User: A phenylalanine near the end of a helix stands out at this site on the UPF0342 protein GM661_14025, from Halanaerobiaceae. A nanobody is modelled against it.

Target sequence: MAVYDLSHRLAKMLKKSDEYKAYLEARKQVMTDEKTKEMLLDFKKEQYKLQAKQFSGQEIDEDDKKRLTNLQEIVNLNNVIKKYMEAEYRVTILLNDVQEILFGDLEIGLPQDEEKHPTD

Starting nanobody: QVQLQESGGGLVQAGGSLRLSCAASGTIFSILFGGWYRQAPGKEREFVATIISPDRIDYADSVKGRFTISRDNAKNTVYLQMNSLKPEDTAVYYCAVVLRLGLGRIYWGQGTQVTVSS

The predicted pose of the binder on its target:
């Protein structure tokens, strides 16, 4: 009961945070112009492709380097996209900080060390 | 702290099957990318399989048709079903994950030994 009440209050305070409000405002500005929206979606798609390629152990080639350069130029040339990416980063940091506060010291799961008998 | 718990390795005869599991604990964030790598003695770590999304799954050529990667979001767990195992599949298998909202970090397991006897 107390845990659920505090959790609901946390959710409310997250929605009222400066980070979340700035994120929603930056998203709204992106959405007011279809060209800007399309540029952001293309940026996110390319970013996702590069992250997936790196995760899959594939080498970053010269075409990938050109894509990274083009992505950086998009951010540098479009202040609305730049503000969106900054706001997204800040709200993501907030959420990771909250996770660390909530769960950083909790012991979840069984240890893998073979010296112990976890069912004891 | 985020921990990956690998299980399901062991000794199996050629032609047999094993199912590896990799559970992410210590986080409320779901798995965004899941994957398996392997390293045989004297060789570099090599890609085996990744699951990027439900419709984006990639396999190394050497395991296509024999291995299946999957995940269970409710258990925050990635699986590798290994069928028709060959002695060439003998290696330490490592789980890798990226978590949603995890700032792009790749978390690695400690590895589980798979040994396929002829």

How do they meet?

Model: That residue is the target's F55, surrounded by side chains from all three nanobody CDRs. CDR1 and CDR3 also reach a second target helix, around T92, N96 and Q99. Numbering is sequential along each chain, with no antibody scheme. All structures and outcomes here are computed predictions, not measurements.

User: What happens with G102Y and L103T in the nanobody's CDR3?

Model: G102 only grazes the target's N96, while L103 rests on T92, I93 and N96. The pair ranks worse, with no reliable pose, so the start remains the working design. Lost leucine packing or lost glycine flexibility could be responsible.

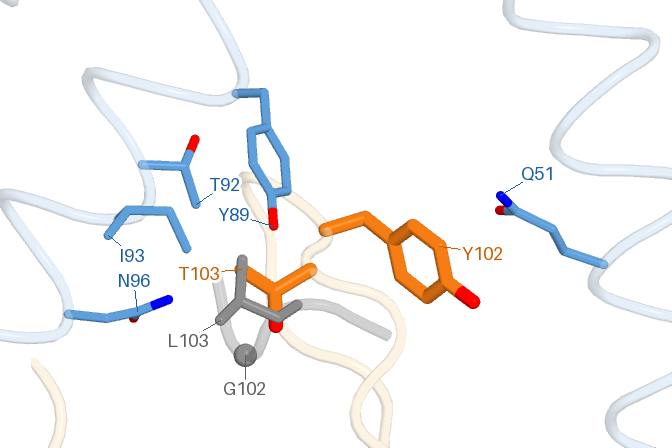
L103T and G102Y near target Y89, T92, I93 and N96, with old side chains gray, new ones orange and target residues blue. Each close-up shows one of several predicted models, with close polar atoms joined by dashes; the text goes by what most predictions agree on, which may be fewer bonds.

User: And I52M, in CDR2?

Model: I52 lies against the target's Y48 and A52, and its backbone hydrogen-bonds to Y48. The substitution is expected to hurt and is dropped. The placement becomes uncertain, perhaps because flexible methionine fills this spot less snugly than branched isoleucine.

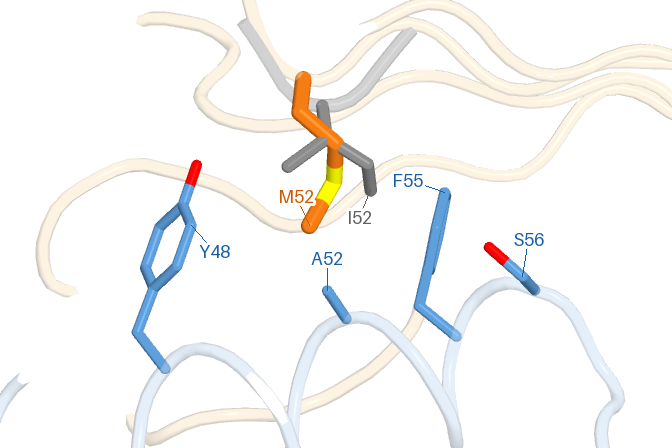
I52M laid onto the earlier pose, beside target Y48, A52, F55 and S56.

User: What about L101W with I106T?

Model: Both are in CDR3, where L101 makes a backbone hydrogen bond to the target's N96 and I106 touches F55. Predicted affinity rises, and this becomes the working design. W101 keeps the bond and adds packing on T92, while T106 still meets F55. The pose shifts, and the nanobody's Q1 gains a backbone-to-backbone hydrogen bond with target F103. Tryptophan's broad ring may cover the helix better, though neither substitution is tested alone.

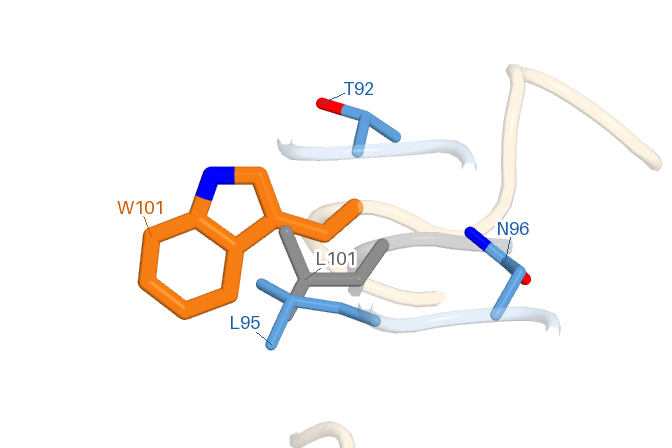
L101W beside target T92, L95 and N96.

User: How do F29L and L103F fare together?

Model: F29, in CDR1, sits on the target's L95, N96 and Q99, and L103 covers T92, I93 and N96. The modelled interface deteriorates sharply, leaving no dependable pose, and both are discarded. Each side chain stays hydrophobic, which suggests that shape matters along this helix.

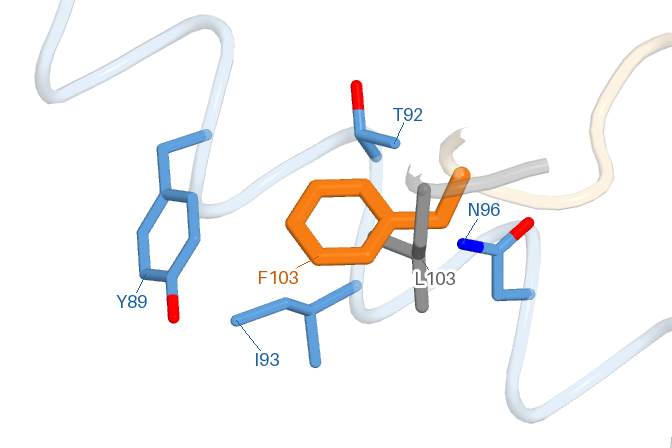
L103F beside target Y89, T92, I93 and N96.

User: What do T27I and Y107F do?

Model: T27, in CDR1, hydrogen-bonds to the target's Q99, while Y107, in CDR3, has no consistent target contact. This variant ranks far worse and is set aside, with its position on the target unresolved. Both substitutions remove a hydroxyl. Losing the one that can pair with Q99 is a plausible cause, but Y107F may contribute.

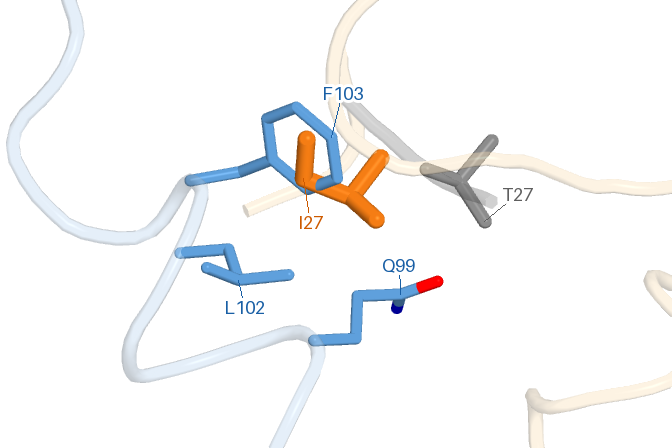
T27I laid onto the earlier pose, near target Q99, L102 and F103.

User: And L103Y by itself?

Model: The leucine spans the target's T92, I93 and N96. Replacing it is expected to reduce affinity, so it stays. Tyrosine retains T92 and N96 but loses I93. Together with the threonine and phenylalanine variants, this suggests that a medium-sized aliphatic side chain fits best here.

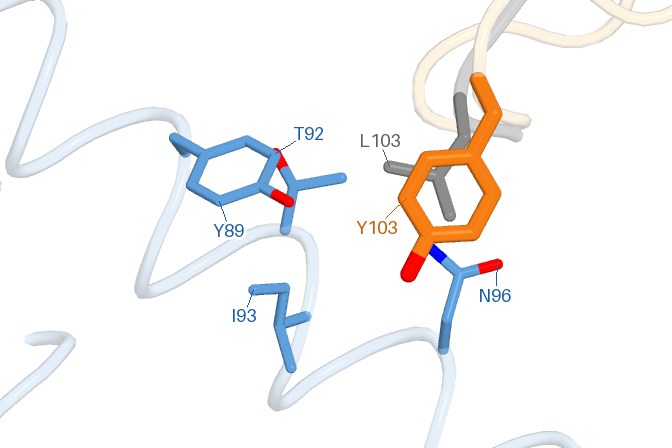
L103Y beside target Y89, T92, I93 and N96.

User: What if F29L is paired with T106M?

Model: F29 contacts the target's L95, N96 and Q99, and T106 contacts F55. Predicted affinity falls steeply, no convincing pose emerges, and the working design is unchanged. Both variants carrying F29L do very poorly, hinting that the helix needs the flat aromatic ring, although each includes another substitution.

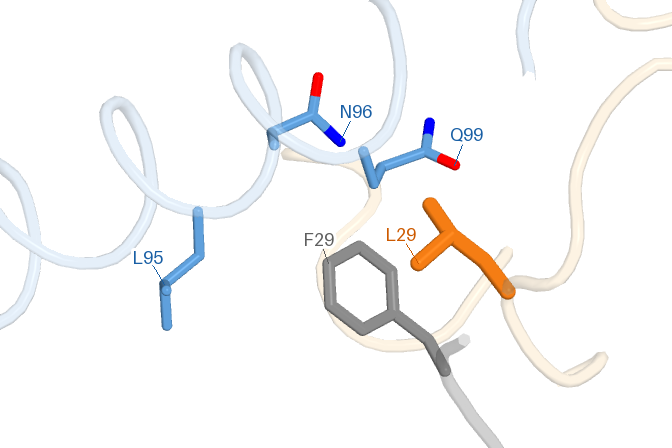
F29L beside target L95, N96 and Q99.

User: What comes of S53L with R105M?

Model: S53, in CDR2, just brushes the target's Y48, and R105, in CDR3, makes no lasting contact. The pair ranks worse and is not kept. Its pose is uncertain, and the sparse original contacts do not explain the loss.

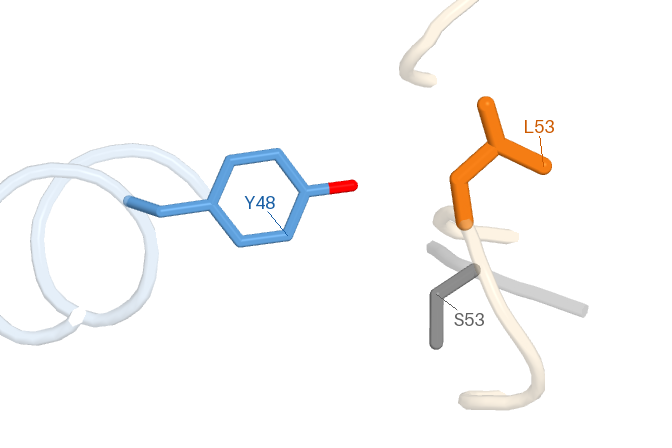
S53L near target Y48.

User: How about F33Y and T106L?

Model: F33, in CDR1, nestles among the target's Y48, Q51, A52 and F55, and T106 also touches F55. The combination is expected to hurt and is dropped, with no trustworthy placement. An added hydroxyl may be hard to bury at position 33. Alternatively, position 106 may prefer a side chain branched near the backbone, like threonine or the original isoleucine, over leucine or methionine.

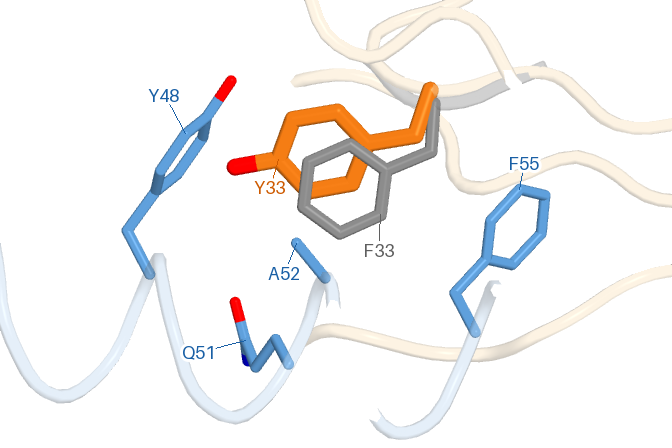
F33Y laid onto the earlier pose, among target Y48, Q51, A52 and F55.

User: And L32V together with I52R?

Model: L32, in CDR1, leans on the target's Y48. In the working design, I52 touches Y48, A52 and F55 and keeps its backbone bond to Y48. The modelled interface deteriorates badly, without a settled pose, so both original residues stay. Arginine brings charge to a largely nonpolar patch and, like methionine, is long and flexible. The shorter valine may also lose its reach to Y48.

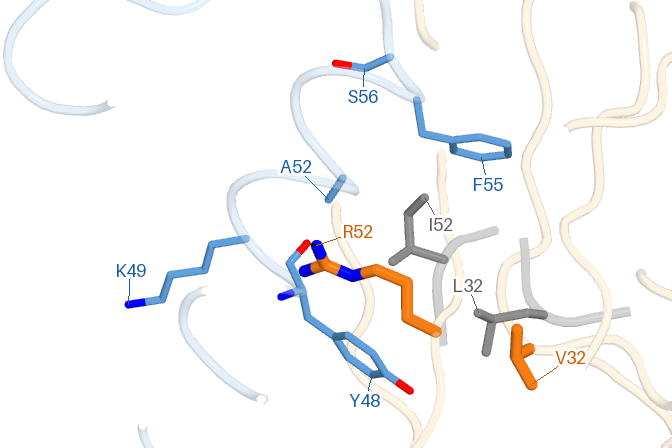
I52R and L32V near target Y48, K49, A52, F55 and S56.

User: What does G26L do in CDR1?

Model: G26 makes only glancing contact with the target's Q99 and F103. The substitution is expected to enhance affinity and joins the working design. Leucine reaches I108, in the loop beyond the target helix. The gain probably comes from covering hydrophobic surface that glycine, lacking a side chain, leaves exposed.

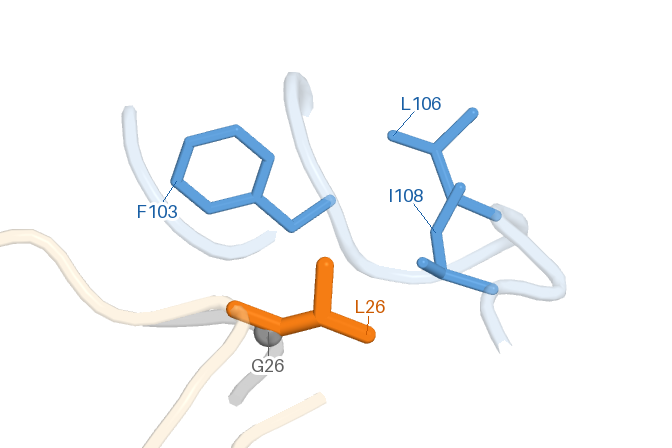
G26L near target F103, L106 and I108.

User: What about L26W with G35L?

Model: L26 rests on the target's I108, and G35, also in CDR1, scarcely meets F55. This step ranks far worse and is discarded. W26 touches I108 and G109, and L35 touches A52, but the pose shifts. The nanobody's F33 leaves target Q51, A52 and F55 for K45 and K49, and its R45 gains a backbone hydrogen bond to target Q58. Bulk at position 35 may push F33 out of its seat, though the tryptophan could share the blame.

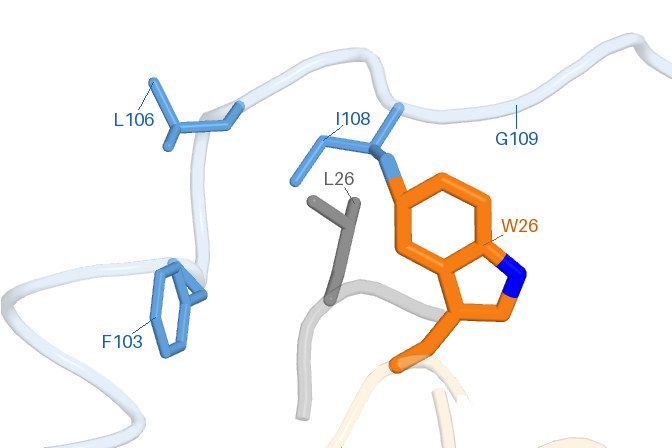
L26W near target F103, L106, I108 and G109.

User: And G34A with V98L?

Model: G34, in CDR1, skims the target's F55, while V98, in CDR3, presses against it. Predicted affinity is about unchanged, and the pair is not adopted. A34 and L98 meet F55 much as before. The nanobody's L26 gains contact with target F103, but its T50 loses both packing and a hydrogen bond with S56. These changes may cancel.

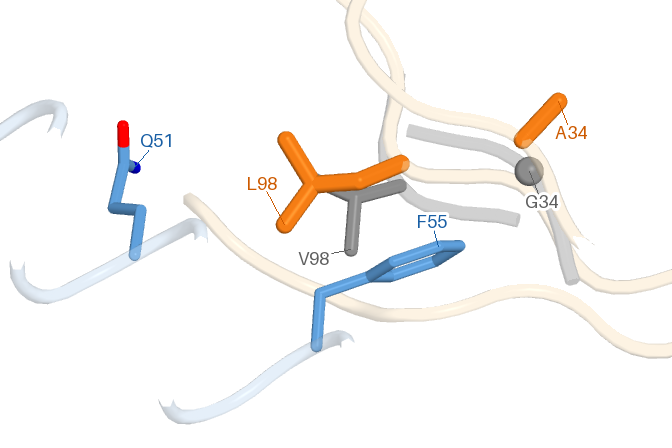
V98L and G34A near target Q51 and F55.

User: How do I28V and G102A turn out?

Model: I28, in CDR1, lies on the target's Q99 and F103 and makes a backbone hydrogen bond to Q99. G102 lightly touches N96. The modelled interface deteriorates, so neither is carried forward. V28 keeps the bond but loses the packing, while A102 remains marginal. Isoleucine's extra carbon probably supplies useful reach, though alanine might also constrain CDR3.

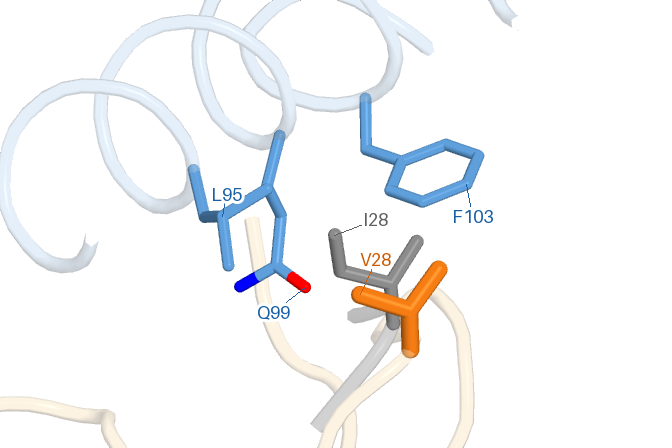
I28V beside target L95, Q99 and F103.

User: What happens with D58N and V98I?

Model: The nanobody's D58, in CDR2, hardly touches the target's Q58, and V98 sits on F55. The pair is expected to help, and both enter the working design. N58 hydrogen-bonds to target S56, and I98 adds Q51 while holding F55. Asparagine's neutral amide can donate a hydrogen bond, and isoleucine extends valine while keeping its branching, so either could account for the gain.

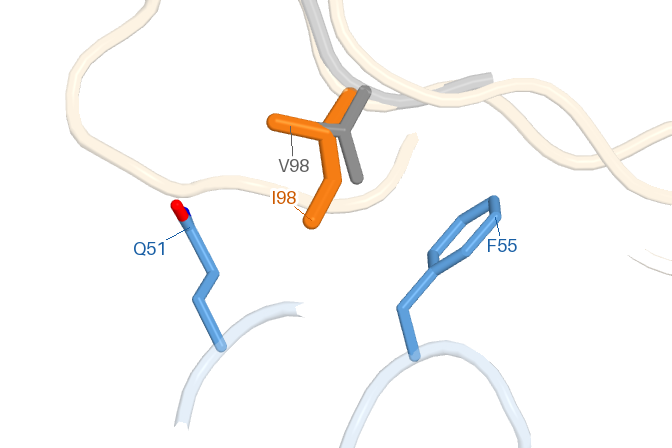
V98I beside target Q51 and F55.

User: And G34K with V97H?

Model: G34 and the CDR3 residue V97 both have only slight contact with the target's F55. Predicted affinity drops sharply, no credible pose remains, and the pair is rejected. Position 34 accepts alanine in the V98L variant, but a long, charged lysine may crowd the space around F55. Histidine could also disturb the base of CDR3.

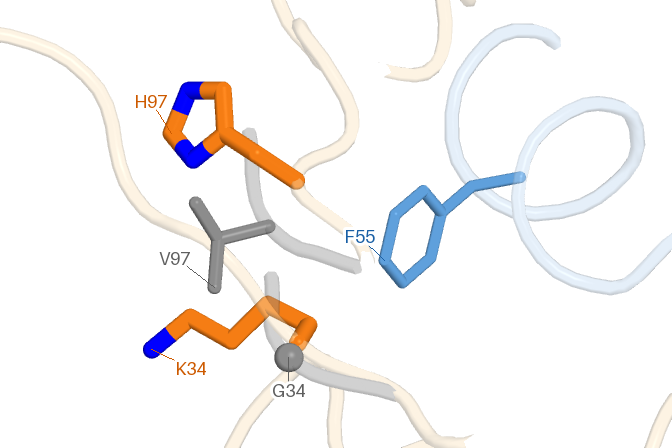
G34K and V97H laid onto the earlier pose, near target F55.

User: Which design is best overall?

Model: The one carrying G26L, D58N, V98I, L101W and I106T. It ranks far better than the start, and its predicted interface is moderately confident.

Final nanobody: QVQLQESGGGLVQAGGSLRLSCAASLTIFSILFGGWYRQAPGKEREFVATIISPDRINYADSVKGRFTISRDNAKNTVYLQMNSLKPEDTAVYYCAVILRWGLGRTYWGQGTQVTVSS

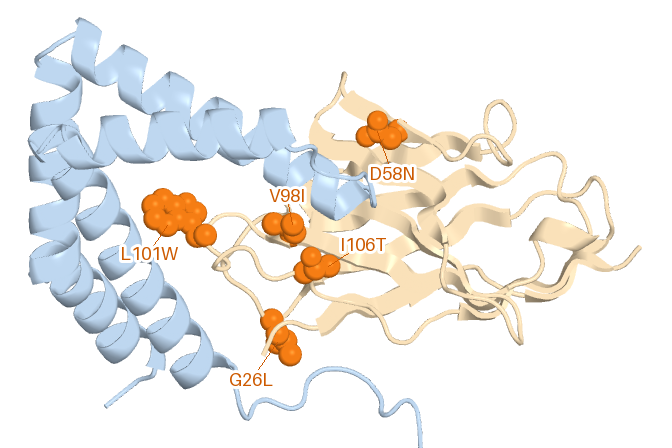
The whole final complex, with the target pale blue, the nanobody pale orange and side chains that differ from the start as orange spheres.

User: So what does this target want from a binder?

Model: The predictions favor a close, mostly hydrophobic fit around the target's F55 and neighboring Y48, Q51 and A52. The nanobody supplies phenylalanine at 33, branched side chains at 52, 98 and 106, and small residues at 34, 35 and 96. At the rim, its Y37 hydrogen-bonds to the backbone of target F55 and G57, and its T50 and N58 bond to S56.

Along the target's second helix, the predictions favor the binder's F29 on L95, N96 and Q99, L103 on T92, I93 and N96, and W101 on E88 and T92. They also favor a hydrogen-bonding threonine at 27 for Q99, isoleucine at 28 for target F103, and leucine at 26 for I108.

They disfavor long or charged side chains at binder position 52, rings at 103, smaller residues at 28 and 29, and bulk at 34 and 35. Only G26L, I52M and L103Y are assessed alone, so the other preferences are more tentative.